The target is ThiS from Shewanella, a small sulfur carrier protein used in thiamine biosynthesis. The site consists of a helix, the loop that follows it, a neighbouring strand and the N-terminal tail.

Target sequence: MPQIDSHSQITLQLNGVEQIVRANLNLAELLILCDLPTQSVAIVVNDSVVPRSRWMHAVCQADDNITVFSAVAGG

The binder is a nanobody that starts as: EVQLVESGGGLVQPGGSLRLSCAASGFTFSSYKMSWVRQAPGKGLEWIGVINTRGSTVYNPSLKSLVTISRDNSKNTLYLQMNSLRAEDTATYYCARNNRGSLMIVRRKLGIWGQGTTVTVSS

Co-folded model of the target and the binder:
């Protein structure tokens, strides 16, 4: 059975759906892996807004409750 | 019939560069995330990275400075550019199609993947 770094996986909630992802994954990478838009969204982790400037440094943790929702992009 | 065919492998000297291609057919290429993985002789599968439908990439951190994944949706082709190759990069390299648009990023089979192309780094 193929395994890709399986010894470092965590479980979290993304928009109410359980996801199993690699440990040490930051929020910017999470959006990419889930094929979510990055240009016009806001992210809340455990009821705290995480500004875009911090996404590359905000590492996902086990059991995080993450909500990604559209922000008005203009136009 | 979904097919992925890797090409571009071969013998390369240490420090060299190589670009691998993966020709996709039988499905809507632009609608799927695509991955590169490799397997060195006697080792398990090592994920290299993934490119999503929008062209954004996530890489294995230990390989991030050495590889670049790109795609050309008009040619149904996935690419892997490798630079500064070393002997430990000797492996069979596979392209794989990730699940269509799923939010699940799980340790399951990657679905469809090719037969691989072999890269040998040797002086």
């Amino acid at each position: 059975m193929p395994q890709i770094d399986s010894h470092s996986q965590i479980t979290l909630q993304l928009n109410g759906v359980e996801q199993i992802v690699r440990a040490n994954l930051n929020l910017a990478e999470l959006l990419i892996l889930c094929d979510l838009p990055t240009q016009s969204v806001a992210i809340v982790v455990n009821d705290s807004v995480v500004p875009r400037s911090r996404w590359m440094h905000a590492v996902c943790q086990a059991d995080d409750n993450i909500t990604v929702f559209s922000a008005v992009a203009g136009g | 019939e979904v097919q992925l065919v890797e090409s571009g492998g071969g013998l390369v000297q240490p420090g060299g560069s190589l670009r691998l291609s993966c020709a996709a057919s039988g499905f809507t290429f632009s609608s799927y995330k695509m991955s590169w993985v490799r397997q060195a002789p006697g080792k398990g599968l090592e994920w290299i990275g993934v490119i999503n439908t929008r062209g954004s990439t996530v890489y294995n951190p230990s390989l991030k400075s050495l590889v670049t994944i790109s795609r050309d949706n008009s040619k149904n082709t996935l690419y892997l550019q490798m630079n500064s190759l070393r002997a430990e990069d000797t492996a069979t390299y596979y392209c794989a199609r990730n699940n269509r648009g799923s939010l699940m990023i799980v340790r399951r089979k990657l679905g469809i993947w090719g037969q691989g192309t072999t890269v040998t780094v040797s002086s």

All structures and effects on binding described here come from computation, not from experiment.

At the start, the binder's CDR1 and CDR2 meet the target's helix and loop between E29 and P37, while CDR3 reaches target Q3, Q19, I20, L33 and C34. Each trial makes one replacement in the reference, the best design so far, and is compared with it.

Q: Binder N52, in CDR2, hydrogen-bonds to the backbone of target I32 and rests against I32 and D35. What does N52Q do?

A: The modelled interaction gets weaker, so N52 stays. No reliable bound arrangement emerges. Glutamine keeps the amide, but its extra carbon probably carries that group past its backbone partner.

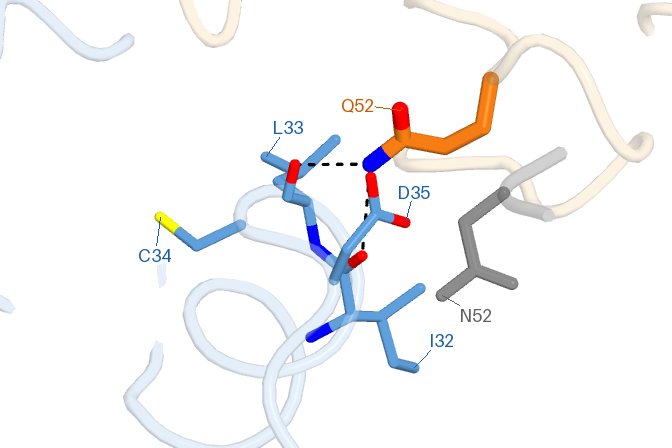
N52Q beside target I32 to D35, with the old side chain gray, the new one orange and target residues blue. Throughout, dashed lines are the polar contacts of just the one model drawn; the text follows the consensus of the predictions, so the two can differ.

Q: Binder I105, in CDR3, lies against target L33. How does I105M fare?

A: The modelled interaction is about the same, and the reference stands. Methionine only grazes L33, and binder R54 loses its hydrogen bond to the target D35 backbone, apparently at little net cost.

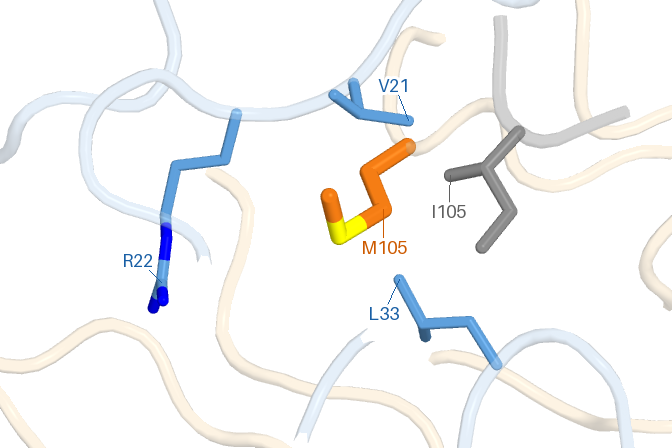
I105M near target V21, R22 and L33, with the old binder overlaid on the new pose.

Q: Binder R107, also in CDR3, contacts Q3 in the target's tail. What follows from R107G?

A: The modelled interaction gets stronger, and this becomes the reference. The binder shifts, G107 brushes target I4, and binder R108 meets target M1. Removing a long side chain may let the loop settle more comfortably beside the tail.

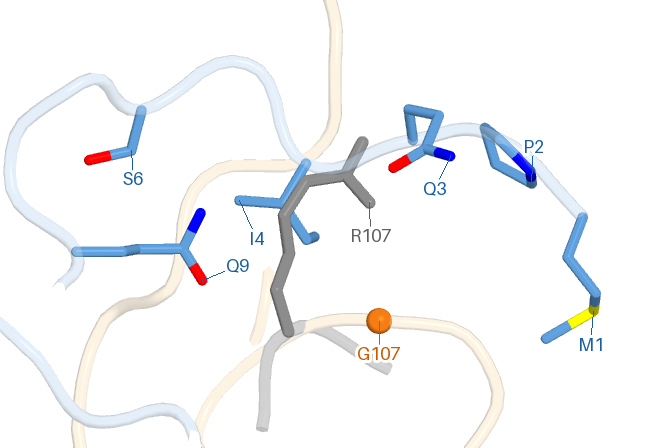
R107G with target M1 to I4, S6 and Q9.

Q: Binder V58, in CDR2, sits on E29, I32 and L33 of the target helix. What happens with V58R?

A: A much weaker modelled interaction results, and valine is kept. The variant cannot be placed with confidence. Although arginine could in principle pair with E29, it is probably too long and polar for the patch formed by I32 and L33.

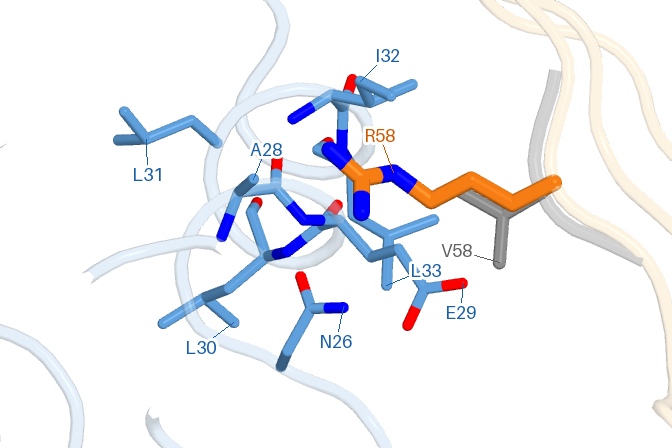
V58R overlaid on the earlier pose, near target E29, I32 and L33.

Q: Return to binder N52 and its bond to the target I32 backbone. What about N52R?

A: The modelled interaction gets far weaker, and the replacement is dropped. Again the binding geometry is uncertain. Both longer side chains do worse, suggesting that this position depends on asparagine's short reach.

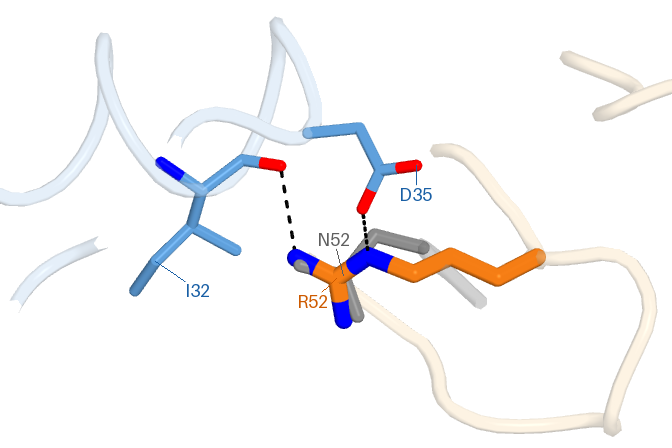
N52R beside target I32 and D35.

Q: Binder S56, in CDR2, touches target I32. What does S56E change?

A: It strengthens the modelled interaction and joins R107G in the reference. Glutamate still lies against I32, while binder M104 gains contact with target R22 and binder R108 leaves target M1. The longer side chain may cover I32 better, but no new salt bridge appears to explain the gain.

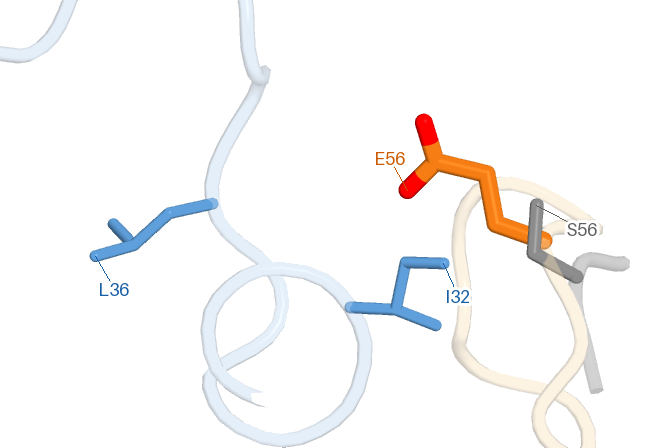
S56E with target I32 and L36.

Q: Binder L103, in CDR3, nestles among target Q19, V21, L33 and C34. How does L103K compare?

A: The modelled interaction is much weaker, so leucine remains. No dependable pose is found. The likely cost is burying a charge in the largely nonpolar groove between strand and helix.

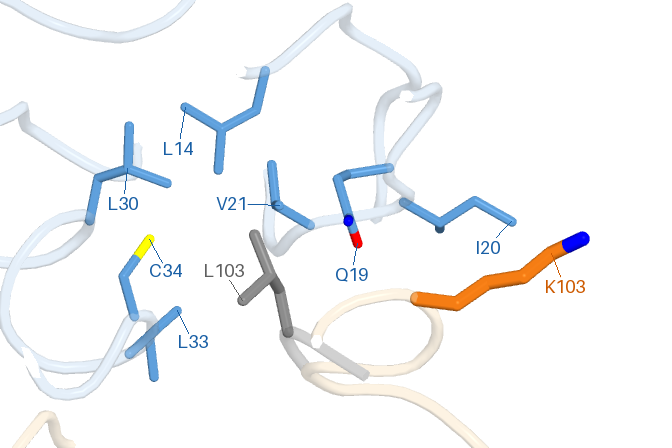
L103K overlaid on the earlier pose, among target residues including Q19, V21, L33 and C34.

Q: Binder R54, in CDR2, leans on target P37. What comes of R54Y?

A: The modelled interaction hardly changes, and the reference keeps arginine. Tyrosine spreads across target D35, L36 and P37, while binder M104 trades target R22 and L33 for I20. Local gains may be offset by losses elsewhere.

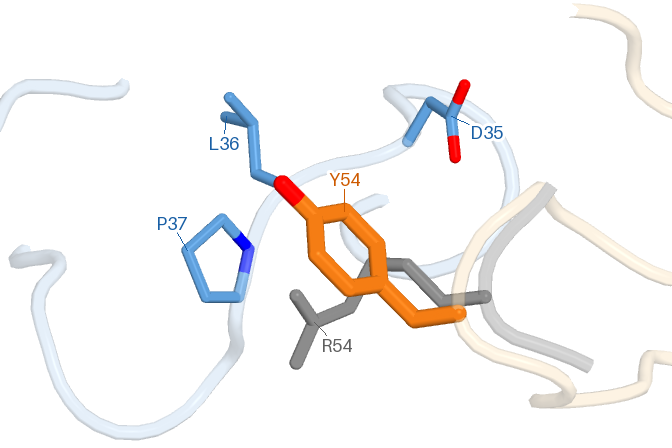
R54Y beside target D35, L36 and P37.

Q: Binder G107 now has no lasting contact with the target. What does G107R do?

A: Restoring arginine weakens the modelled interaction, so glycine stays. The binder shifts, and arginine only skims target M1 and I4. This agrees with the earlier trial here: its bulk seems to cost more than its contacts return.

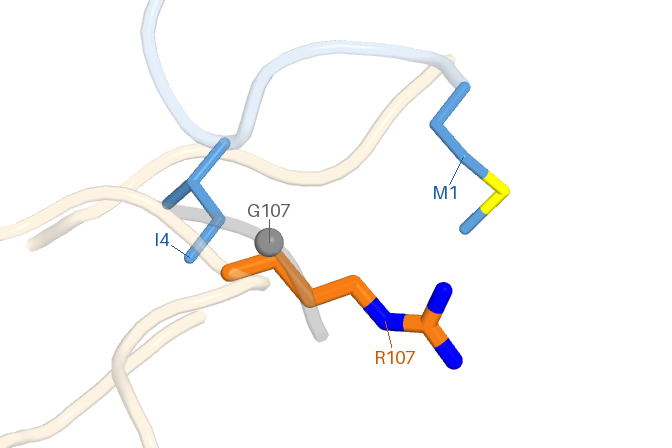
G107R near target M1 and I4.

Q: Binder T53, in CDR2, rests on target D35 and hydrogen-bonds to it through both backbone and side chain. What is the effect of T53I?

A: The modelled interaction gets weaker, and threonine is retained. Isoleucine preserves the packing and backbone bond but has no hydroxyl for D35, which probably matters. Binder K33 gains a salt bridge to D35 and binder I105 meets target R22, yet binder N52 loses D35 and binder M104 loses target R22 and L33.

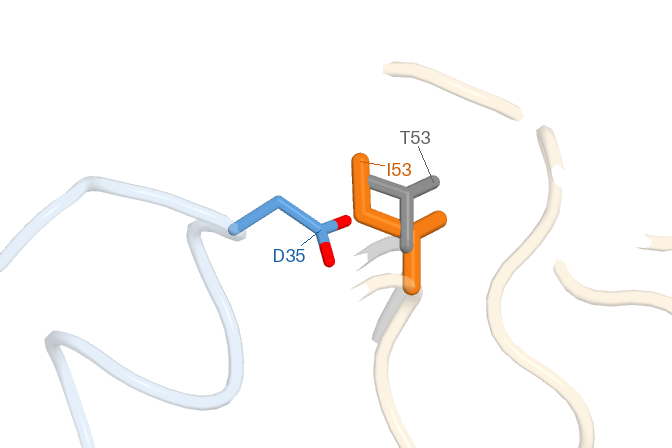
T53I beside target D35.

Q: Back at binder R54, against target P37, what does R54A bring?

A: A weaker modelled interaction, leaving the reference as it is. Alanine makes only glancing contact with target D35, though binder L103 picks up target L30. A methyl group seems too short to cover P37.

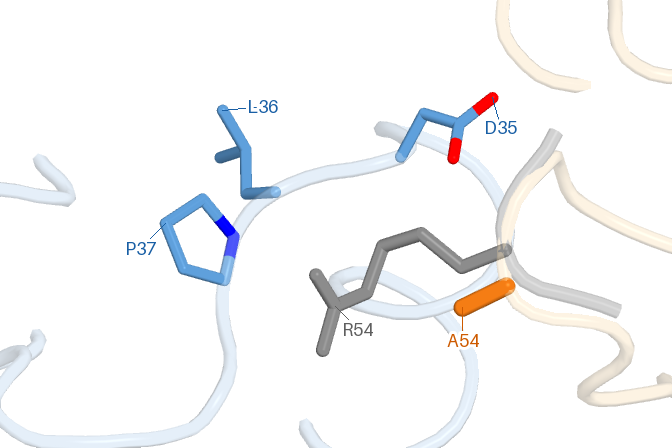
R54A with target D35, L36 and P37.

Q: Binder L103 contacts target Q19, V21, L33 and C34. How does L103G turn out?

A: The modelled interaction weakens greatly, and L103 stays. The complex has no trustworthy arrangement. Glycine presumably leaves the groove empty and loosens the loop; together with the lysine trial, this points to a need for nonpolar bulk.

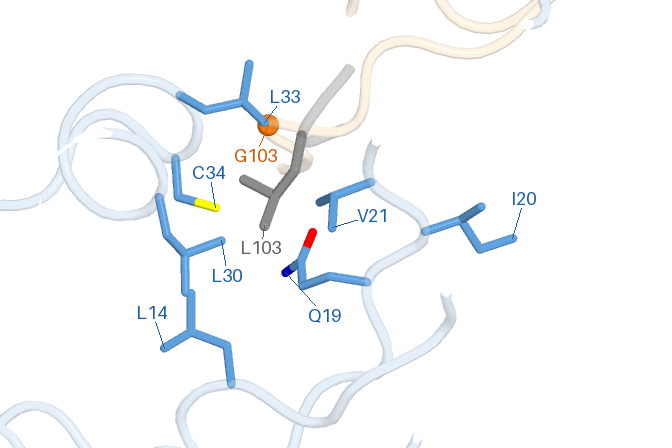
L103G among target residues including L14, Q19, V21, L33 and C34.

Q: Binder K33, in CDR1, hydrogen-bonds to the backbone of target L33. What happens with K33Y?

A: The modelled interaction becomes far weaker, so lysine is kept. With no reliable pose, the reason is conjecture: a rigid ring may not fit where a slender, flexible chain reaches the helix end.

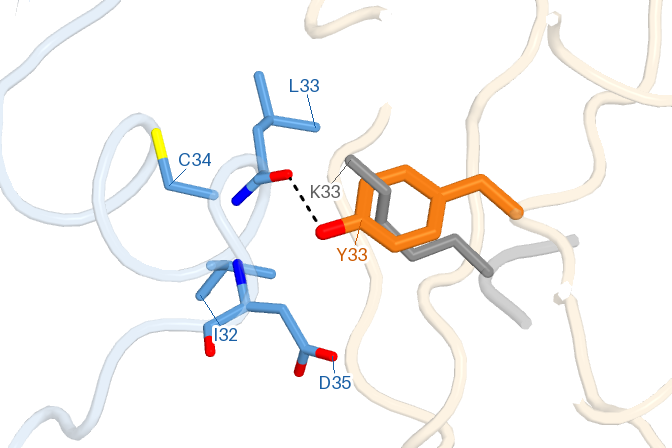
K33Y beside target I32 to D35.

Q: Consider binder T53 again, bonded to target D35. What does T53N do?

A: It makes the modelled interaction much weaker and is discarded. Its contacts cannot be read with confidence. Asparagine is polar, yet fares worse than isoleucine, so threonine's branched shape may matter along with its hydroxyl.

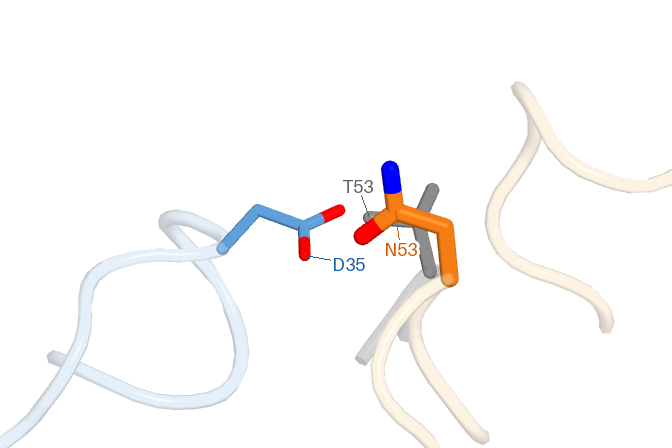
T53N overlaid on the earlier pose, beside target D35.

Q: Binder R54 still rests on target P37. What about R54G?

A: The modelled interaction gets weaker, and arginine remains. Glycine makes no persistent contact with the target. Since tyrosine is tolerated while alanine and glycine lose ground, reaching P37 seems more important than carrying a charge.

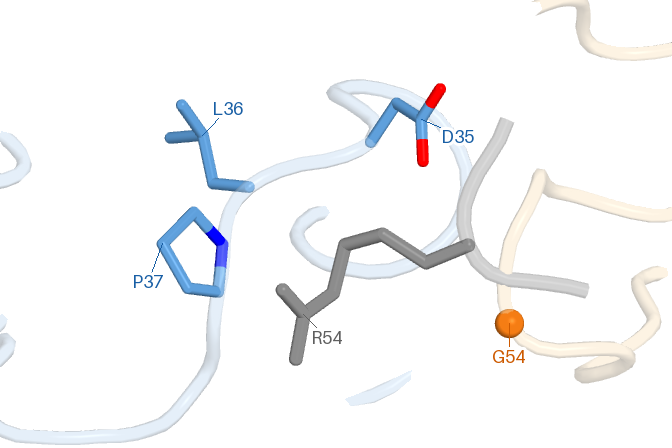
R54G with target D35, L36 and P37.

Q: Binder L110, in CDR3, has no regular partner on the target. What follows from L110D?

A: The modelled interaction gets much stronger, and this becomes the reference. Aspartate has no steady partner on the target either, but binder framework residue L45 gains contact with target P2, and binder V106 with target I20. Direct contacts do not explain the gain; the replacement may alter how CDR3 lies against the framework.

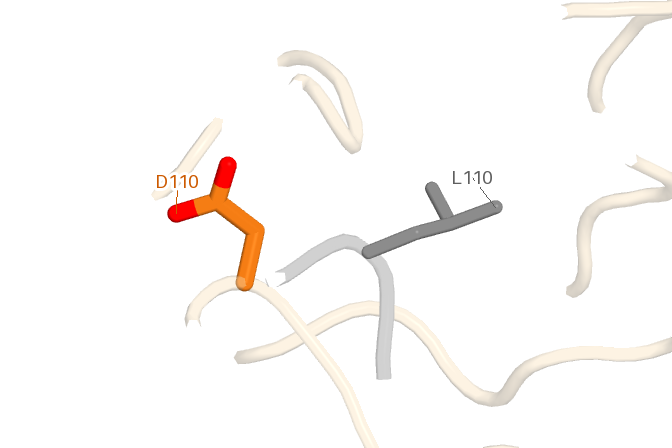
L110D, with no target residue close enough to be drawn.

The best design overall carries S56E, R107G and L110D: EVQLVESGGGLVQPGGSLRLSCAASGFTFSSYKMSWVRQAPGKGLEWIGVINTRGETVYNPSLKSLVTISRDNSKNTLYLQMNSLRAEDTATYYCARNNRGSLMIVGRKDGIWGQGTTVTVSS

Its modelled interaction is much stronger than that of the starting design, although the interface is predicted with only moderate confidence.

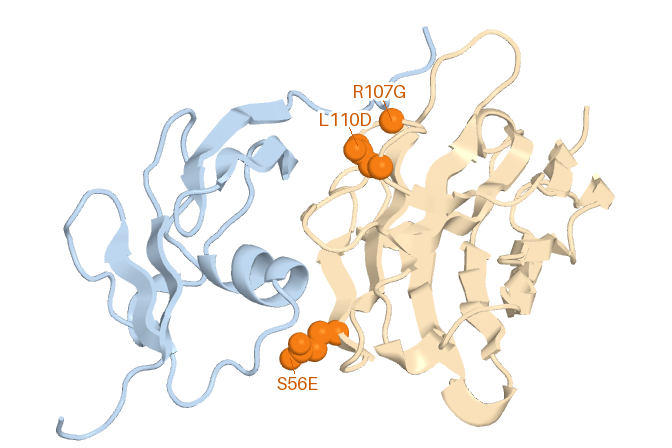
The final complex, with the target pale blue, the binder pale orange and the replacements S56E, R107G and L110D marked by orange spheres.

For this target, the predictions favor precisely sized polar groups at the end of the helix: binder K33 and N52 bonding to the backbone of target L33 and I32, respectively, and binder T53 bonding to target D35. They favor nonpolar side chains alongside, with compact V58 on the helix, L103 in the groove between helix and strand, and M104 nearby. Binder position 56 does better with glutamate than serine, and position 54 with a large side chain, though R54 is not among the final design's contacts.

The target's tail is held in the final model by binder L45, W47 and V106, through packing and, for L45 and V106, backbone hydrogen bonds. In CDR3, the predictions prefer glycine at 107 and aspartate at 110, probably for indirect reasons. They disfavor positive charge at 58 or 103, lengthening N52, a ring at 33, isoleucine or asparagine at 53, and stripping the side chain from 54 or 103.